A binder for this site on a response regulator from Oligoflexus faces a problem of mixed chemistry. Aliphatic and aromatic side chains lie among charged groups and exposed backbone, so a partner has to cover nonpolar surface while accommodating the polar atoms that it displaces from water. The structures and binding outcomes described here are all computed, and none has been measured.

The target sequence is: MRSSETPWKFVLVGGDRTTAADYMSAAALEGHHLDYFASMHEIGYLGRFREYDAAIVHGDMHPLSGLELAEYLEKLFQSLPMILLTSTDDQDTDGLLVPASVADCYPASEEARRVLGRAVEILQQPRKRFTRMSMALEPG

The starting design, an 84-residue minibinder, is: SDEERFREWERIARAGMRELERAAEAGDERRLRYVFRILTEFADDILRELEEEEEPSEDYRIAVMSLYFQIRIALREARRARRQ

Co-folded model of the target and the binder:
Amino acid sequence: MRSSETPWKFVLVGGDRTTAADYMSAAALEGHHLDYFASMHEIGYLGRFREYDAAIVHGDMHPLSGLELAEYLEKLFQSLPMILLTSTDDQDTDGLLVPASVADCYPASEEARRVLGRAVEILQQPRKRFTRMSMALEPG
Amino acid sequence: SDEERFREWERIARAGMRELERAAEAGDERRLRYVFRILTEFADDILRELEEEEEPSEDYRIAVMSLYFQIRIALREARRARRQ
Repeated sequence: MRSSETPWKFVLVGGDRTTAADYMSAAALEGHHLDYFASMHEIGYLGRFREYDAAIVHGDMHPLSGLELAEYLEKLFQSLPMILLTSTDDQDTDGLLVPASVADCYPASEEARRVLGRAVEILQQPRKRFTRMSMALEPG
Repeated sequence: SDEERFREWERIARAGMRELERAAEAGDERRLRYVFRILTEFADDILRELEEEEEPSEDYRIAVMSLYFQIRIALREARRARRQ
């Protein structure tokens, strides 16, 4: 399977070492780069997310949830697409306000290749990223 | 300057987070509640000051939000420690 376009930079937050290895392997097969933070404490400085094209965030994290982290990242970066990995097959976030930057959700058990494939699809949708182009031409 | 202000905020936050941790470890519930409240108010204050600033630099905005994030982590951990 060949890389379709640009090599992307991803970051995975949370999850166990086995899951992280699967994501690193899947990203490498497609010519992408992926960094892994095992916990909230490893992040520290949120500016590190400036380097990534998309983030994959486990919802089940402590002491803050992945959804809470996604809210902070949306406030800071607004253009960083995110995928939230849930701890159940059910969408237990259906009743919560999900930040607009969270473009999709998957169960944490989902195959890494499928999640990364979705992330690439999201990054290849310039229509959504340029919907505000006509708004930029509007007077203040 | 924004840099001087942030350095002072960072110093205050680190001191508060250390006091919070010490109070939690000591089981000093009165001091824990006091420091928890003051640190919560401080975190809200720095965020409000950022929101009121006209055109803050991207670096400054990220630094303040990162400090806020670290404070929130510390507050949540102190609360969990009490529940144990």

The binder meets the target through its third helix. Met65, Phe69 and Ile73 form a nonpolar stripe along this helix, with Asp59 paired to target Arg50 toward one end and Arg76 paired to target Glu68 toward the other. Each candidate is made from, and compared with, the best design so far, termed the working design. Substitutions always refer to the binder and lie in the third helix unless stated otherwise.

The first candidate combines p.Arg61Asn, p.Ser66Asn and p.Glu77Arg. Arg61 hydrogen-bonds to the backbone of target Lys75 and rests on Leu76; Ser66 lies against target Tyr45 and Leu46, bonding to the latter's backbone; Glu77 bonds to target His41 and touches Pro63. Given these substitutions, the model expects greatly diminished binding. Asn66 keeps the backbone bond, but Asn61 and Arg77 only graze their partners, and binder Arg76 loses its bond to the target's Pro63 backbone. Weakening both ends of the interface plausibly explains the result, although no single substitution can be blamed.

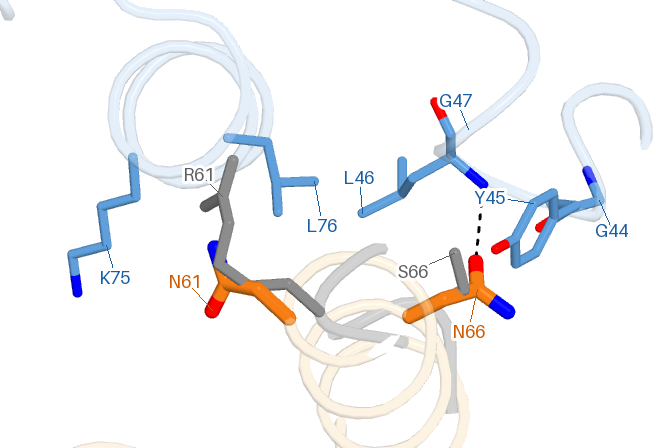
Substitutions p.Ser66Asn and p.Arg61Asn near target Tyr45, Leu46, Lys75 and Leu76, with old side chains in gray, new ones in orange and target residues in blue. Throughout, dashed lines are the polar contacts of just the one model drawn; the text counts only contacts that most of the models share.

The next candidate carries p.Glu58Val, p.Ile62His and p.Ala63Ser. Glu58 and Ala63 merely brush target Arg50 and Tyr45, respectively, whereas Ile62 sits against target Tyr45, Gly47 and Phe77. The predicted interaction loses much of its strength against the working design. The model cannot place this binder reliably, so there are no new contacts to interpret. A polar imidazole may be a poor replacement for isoleucine among aromatic rings, but that substitution is not isolated.

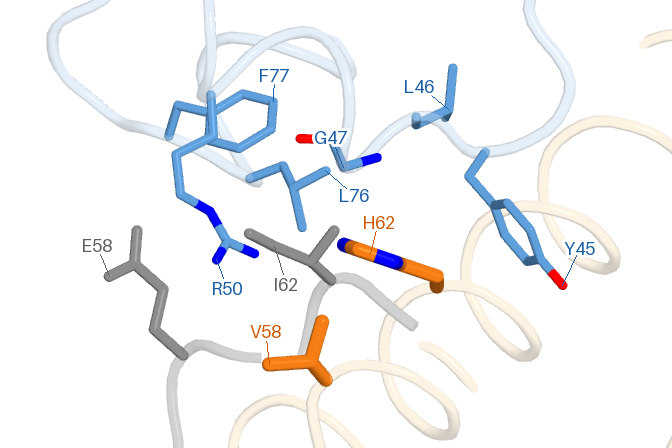
Substitutions p.Ile62His and p.Glu58Val near target Tyr45, Gly47, Arg50 and Phe77.

Another candidate joins p.Asp59Glu, p.Ile62Phe and p.Ser66Leu, altering the salt bridge to target Arg50 and both residues that lie firmly against target Tyr45. The computed outcome is strongly negative for binding. Again, no dependable arrangement of the two chains emerges. Enlarging positions 62 and 66 together may crowd a region where the helix approaches the target backbone closely.

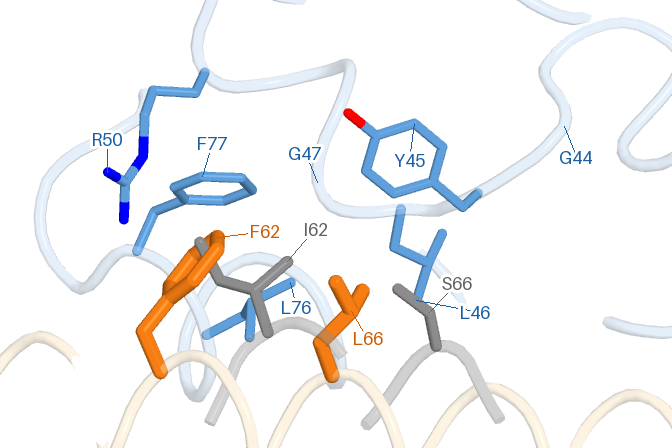
Substitutions p.Ile62Phe and p.Ser66Leu near target Tyr45, Leu46, Gly47 and Phe77.

The lone substitution p.Ser66Thr modifies the residue that touches target Tyr45 and Leu46 and bonds to the Leu46 backbone. Binding rises, according to the model, and this candidate becomes the working design. Thr66 retains the bond and the Tyr45 contact but loses the packing against Leu46, so the contacts do not explain the gain. One possibility is that its added methyl group restricts the side chain and holds the hydroxyl in position.

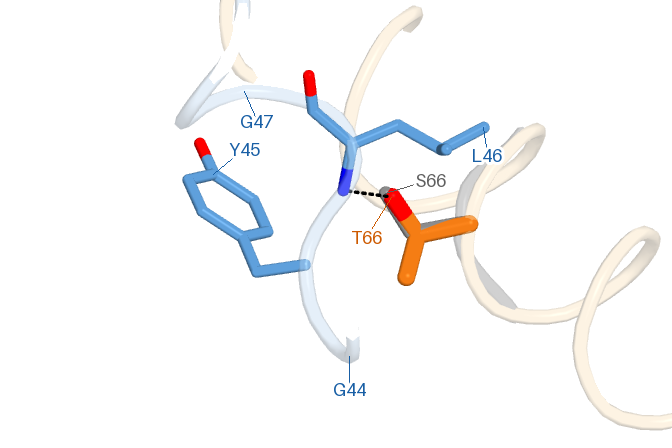
Substitution p.Ser66Thr beside target Gly44, Tyr45, Leu46 and Gly47.

Substitution p.Ile73Val removes one carbon from a side chain nestled among target Met40, His41, Pro63 and Leu64. The model expects diminished binding from this change. Val73 keeps the other neighbors but no longer reaches Met40, which suggests that the full length of isoleucine is needed to fill this space.

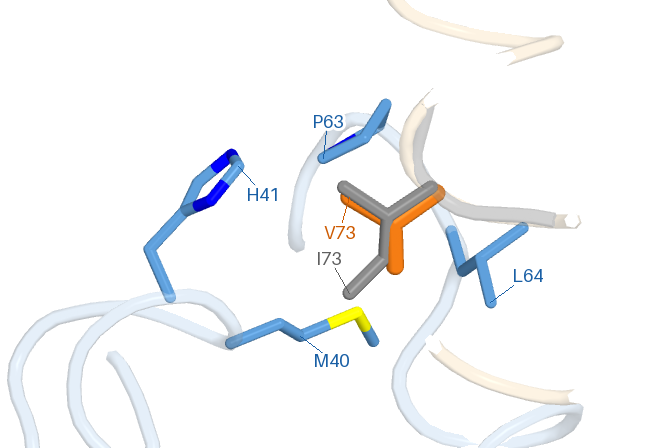
Substitution p.Ile73Val among target Met40, His41, Pro63 and Leu64.

Substitution p.Arg76Ile replaces a residue that lies along target Pro63 and Leu64, bonds to the Pro63 backbone and forms a salt bridge with target Glu68. The modelled interaction is far weaker than that of the working design. Ile76 preserves the nonpolar contacts and forfeits the polar ones. The value of arginine here therefore appears to reside in its guanidinium group, which can serve a carbonyl and a carboxylate at once.

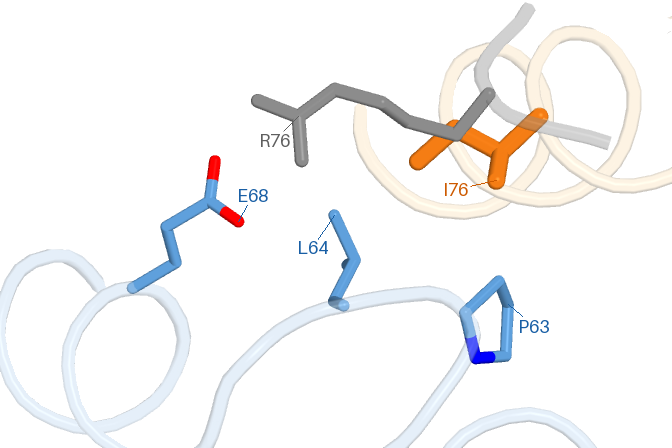
Substitution p.Arg76Ile near target Pro63, Leu64 and Glu68.

The following candidate combines p.Glu55Asp, p.Arg72Lys and p.Ile73Val. Glu55, in a loop, has no lasting contact with the target, Arg72 leans on target Leu64, and Ile73 fills the space beside target Met40. The computed outcome is negative for binding. Asp55 remains unengaged, Lys72 only skims target Leu64 and Tyr72, and Val73 again falls short of Met40. Since valine alone already lowers predicted binding, it may account for this result too.

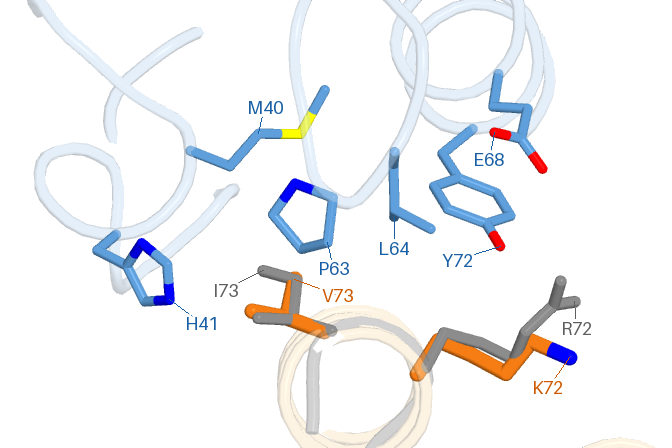
Substitutions p.Ile73Val and p.Arg72Lys near target Met40, Pro63, Leu64 and Tyr72.

Substitution p.Phe69Gln addresses the center of the interface, where the phenyl ring is enclosed by target Met40, Leu46, Leu64, Leu69 and Tyr72. Binding drops sharply in the model. Gln69 touches most of the same pocket but misses target Leu69, and a new contact between binder Ile62 and target Leu46 does not compensate. The likely cost is the burial of an amide that gives up water without finding hydrogen-bond partners.

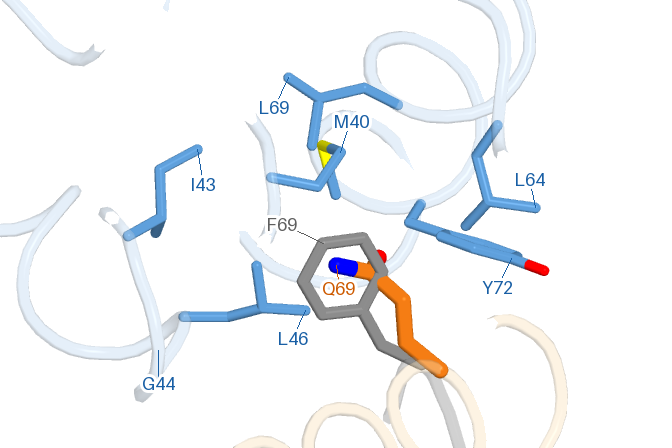
Substitution p.Phe69Gln among target Met40, Leu46, Leu64, Leu69 and Tyr72.

With p.Phe69Leu, the ring in that same pocket gives way to a branched aliphatic side chain. The model expects diminished binding, though less severely than with glutamine. Leu69 reaches neither Met40 nor Leu69 of the target, and binder Arg72, Ile73 and Arg76 shed some packing, while Ile62 again gains target Leu46. Nonpolar character evidently helps, but the pocket also seems to require the reach and flat shape of the ring.

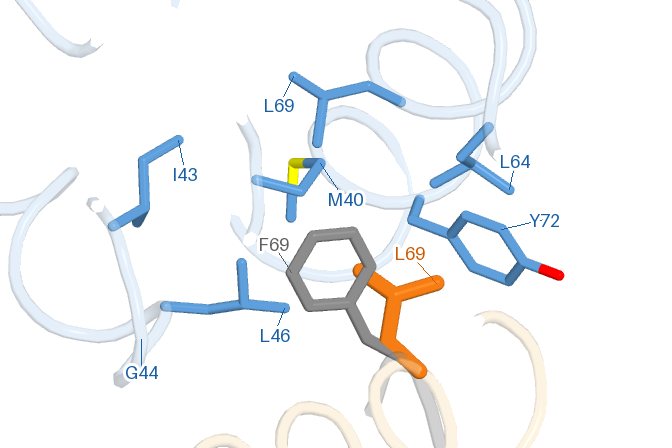
Substitution p.Phe69Leu among target Met40, Leu46, Leu64, Leu69 and Tyr72.

A further candidate groups p.Glu58Met, p.Tyr68Arg and p.Phe69Gln. Glu58 lies at the margin near target Arg50, while Tyr68 and the pocket-filling Phe69 both touch target Tyr72. The predicted interaction loses a great deal of strength against the working design, and the model finds no trustworthy placement. Glutamine at position 69 causes a large predicted loss by itself, so little can be inferred about its companions.

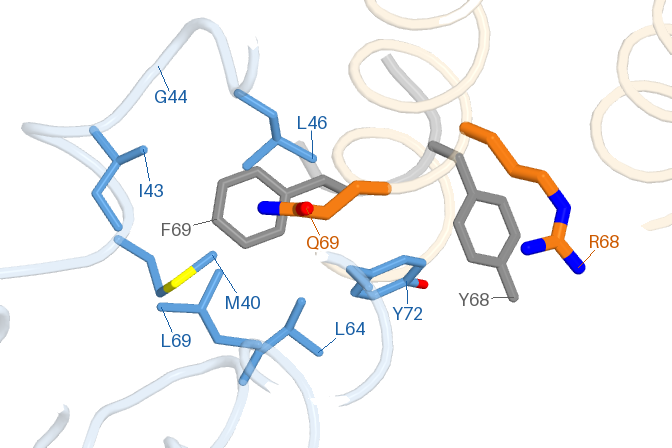
Substitutions p.Phe69Gln and p.Tyr68Arg near target Met40, Leu46, Leu64 and Tyr72.

Substitutions p.Arg61Met, p.Met65Gln and p.Phe69His are then made together. In the working design, Arg61 bonds to the backbone of target Lys75, Met65 covers target Leu76 and Phe69 occupies the pocket. The computed outcome is heavily negative for binding. The binder's position is too uncertain for contacts to be assigned, but making two residues of the nonpolar stripe more polar is a plausible cause.

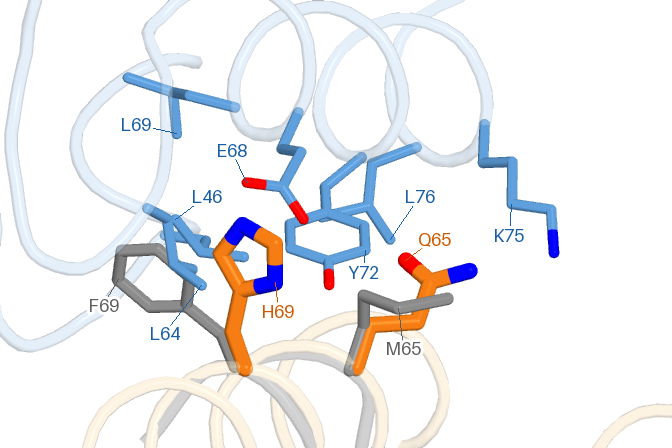
Substitutions p.Phe69His and p.Met65Gln, with the variant laid onto the earlier design's pose, near target Leu46, Leu64, Tyr72 and Leu76.

Substitution p.Glu77Asp shortens the acid that bonds to target His41 and touches Pro63. Binding holds roughly steady in the model, and the working design retains glutamate. Asp77 gives up the Pro63 contact while maintaining the hydrogen bond, suggesting that the carboxylate matters more than the length of its linker.

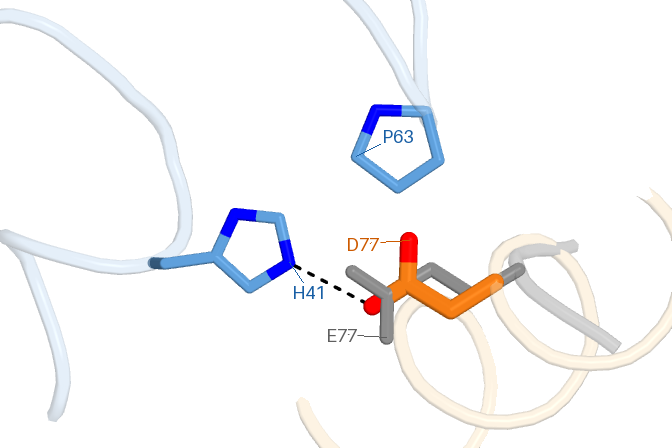
Substitution p.Glu77Asp beside target His41 and Pro63.

The next combination is p.Asp59Asn, p.Arg72Leu and p.Arg76Phe. Asp59 pairs with target Arg50, Arg72 touches target Leu64, and Arg76 engages target Pro63, Leu64 and Glu68. The model expects much diminished binding. Asn59 still hydrogen-bonds to Arg50, which also gains a salt bridge from binder Glu58, and Leu72 covers Pro63 and Leu64. Phe76, however, lies against target His62 and makes none of the arginine's polar interactions. This resembles the loss seen with isoleucine at position 76, although the other substitutions may contribute.

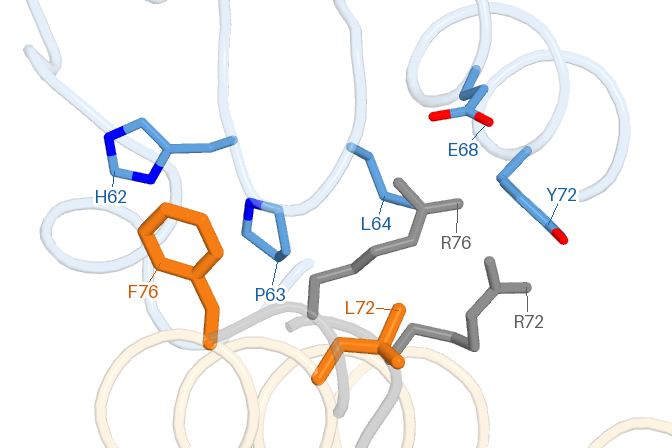
Substitutions p.Arg76Phe and p.Arg72Leu near target His62, Pro63, Leu64 and Glu68.

Another candidate brings together p.Asp59Glu, p.Arg72Lys and p.Arg82Leu. Asp59 forms the salt bridge with target Arg50, Arg72 rests on target Leu64, and Arg82 has no persistent partner on the target. The predicted interaction gains strength over the working design, and all three substitutions are carried forward. Lys72 keeps the Leu64 contact, neither Glu59 nor Leu82 engages the target steadily, and binder Phe69 additionally reaches target Ile43. Slightly better seating of the ring could contribute, but the contacts offer no clear explanation and no substitution can be credited individually.

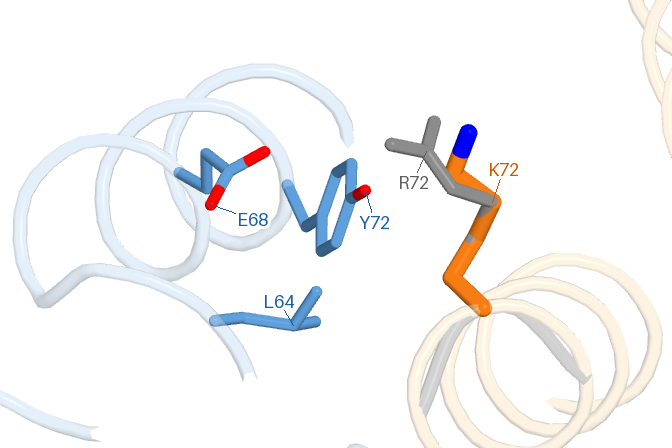
Substitution p.Arg72Lys near target Leu64, Glu68 and Tyr72.

On this background, p.Arg61Lys, p.Phe69Gln and p.Ala81Ile are combined. Arg61 now bonds to the backbone of target Lys75 and Leu76, Phe69 fills the pocket, and Ala81 makes no stable contact. Binding falls steeply, according to the model. Lys61 scarcely reaches its partners, Ile81 stays unengaged, and Gln69 loses target Met40, Ile43 and Leu69. Binder Gln70 also loses its bond to the backbone of target Gly44. The pattern is consistent with the earlier cost of placing an amide in the pocket.

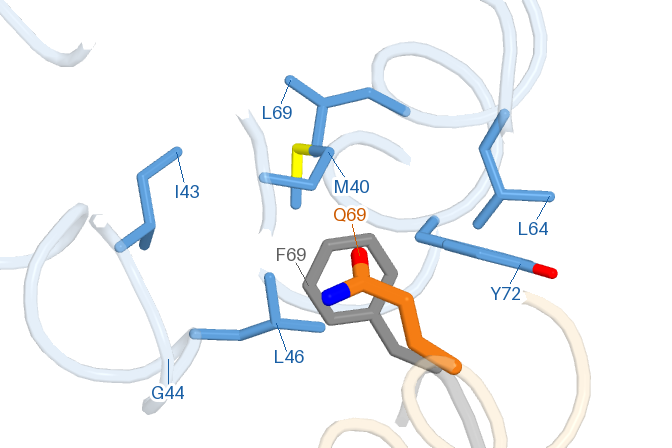
Substitution p.Phe69Gln among target Met40, Ile43, Leu46, Leu64, Leu69 and Tyr72.

Substitution p.Tyr68Asp exchanges a ring that leans on target Tyr72 for a short acid. Given this change, the model expects improved binding, and the candidate becomes the working design. Asp68 still touches Tyr72 and now hydrogen-bonds to it. Elsewhere, binder Glu59 pairs with target Arg50, Met65 reaches target Lys75 and Thr66 settles against target Leu46. A carboxylate probably suits the phenolic hydroxyl at this edge, and the smaller side chain may let the helix sit closer.

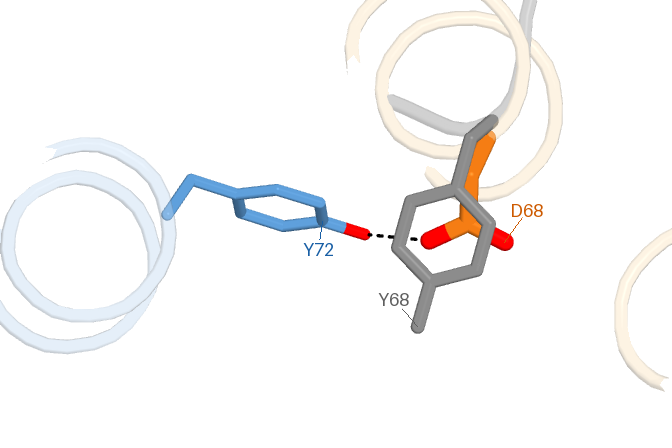
Substitution p.Tyr68Asp beside target Tyr72.

Substitutions p.Met65Gln, p.Phe69Tyr and p.Arg76His follow as a set. Met65 spans target Tyr72, Lys75 and Leu76, Phe69 fills the pocket, and Arg76 binds target Glu68 and the Pro63 backbone. The modelled interaction is much weaker than that of the working design. Tyr69 keeps the pocket contacts and adds a bond to the backbone of target Met40, but Gln65 retains only Leu76, and His76 makes neither of the arginine's polar interactions. Those losses could explain the decline, leaving the merit of tyrosine unresolved.

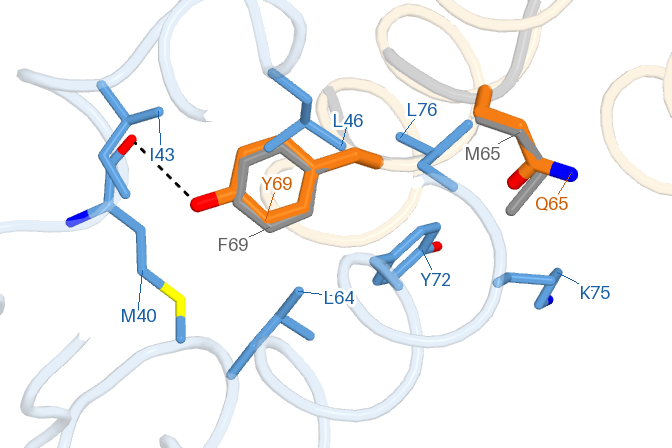
Substitutions p.Phe69Tyr and p.Met65Gln near target Met40, Leu46, Tyr72, Lys75 and Leu76.

The candidate bearing p.Glu58Lys, p.Glu59Asp and p.Arg61Ala alters the start of the helix, where Glu58 grazes target Phe77, Glu59 pairs with target Arg50 and Arg61 bonds to the backbone of target Lys75. The computed outcome is essentially flat for binding, and the working design stands. Asp59 keeps the salt bridge. Ala61 loses the backbone bond, but Lys58 forms one to target Leu76 and lies against Phe77, so one basic residue may be standing in for the other.

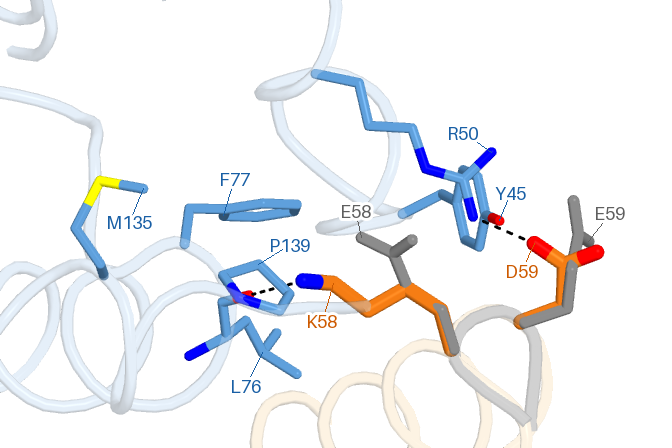
Substitutions p.Glu58Lys and p.Glu59Asp near target Tyr45, Arg50, Leu76 and Phe77.

The best design overall thus carries p.Asp59Glu, p.Ser66Thr, p.Tyr68Asp, p.Arg72Lys and p.Arg82Leu. It is predicted to bind far better than the starting design, through a confidently modelled interface.

Its sequence is: SDEERFREWERIARAGMRELERAAEAGDERRLRYVFRILTEFADDILRELEEEEEPSEEYRIAVMTLDFQIKIALREARRALRQ

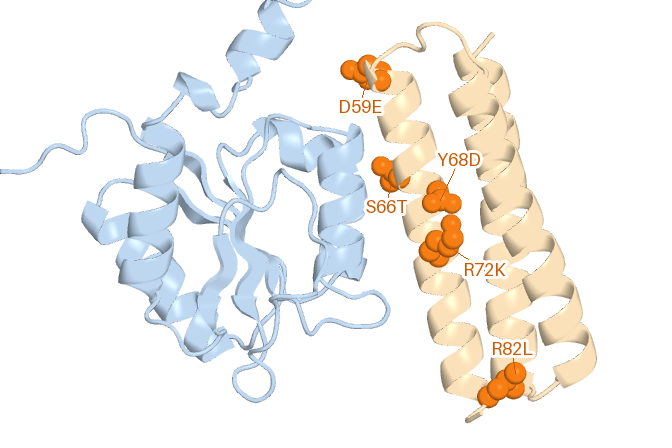
The whole final complex, with the target in pale blue, the binder in pale orange and side chains that differ from the start as orange spheres.

The predictions favor a helix with a well-filled nonpolar center and precisely placed polar groups around it. The strongest evidence concerns phenylalanine at binder position 69, in the pocket of target Met40, Leu46, Leu64, Leu69 and Tyr72; isoleucine at 73, long enough to reach Met40; and arginine at 76, serving target Glu68 and the Pro63 backbone. Ile62 and Met65 extend the nonpolar stripe, although their importance is inferred only from contacts and combined substitutions.

Around this center, the predictions favor threonine at 66 for the target's Leu46 backbone and aspartate at 68 for target Tyr72. Either acid appears acceptable at 59, facing target Arg50, and at 77, facing target His41, while a long basic residue at 61 or 58 can reach the target backbone at Lys75 or Leu76. They argue against a smaller or amide-bearing side chain at 69, a shorter one at 73, removal of the guanidinium at 76 and, more tentatively, added bulk at both 62 and 66.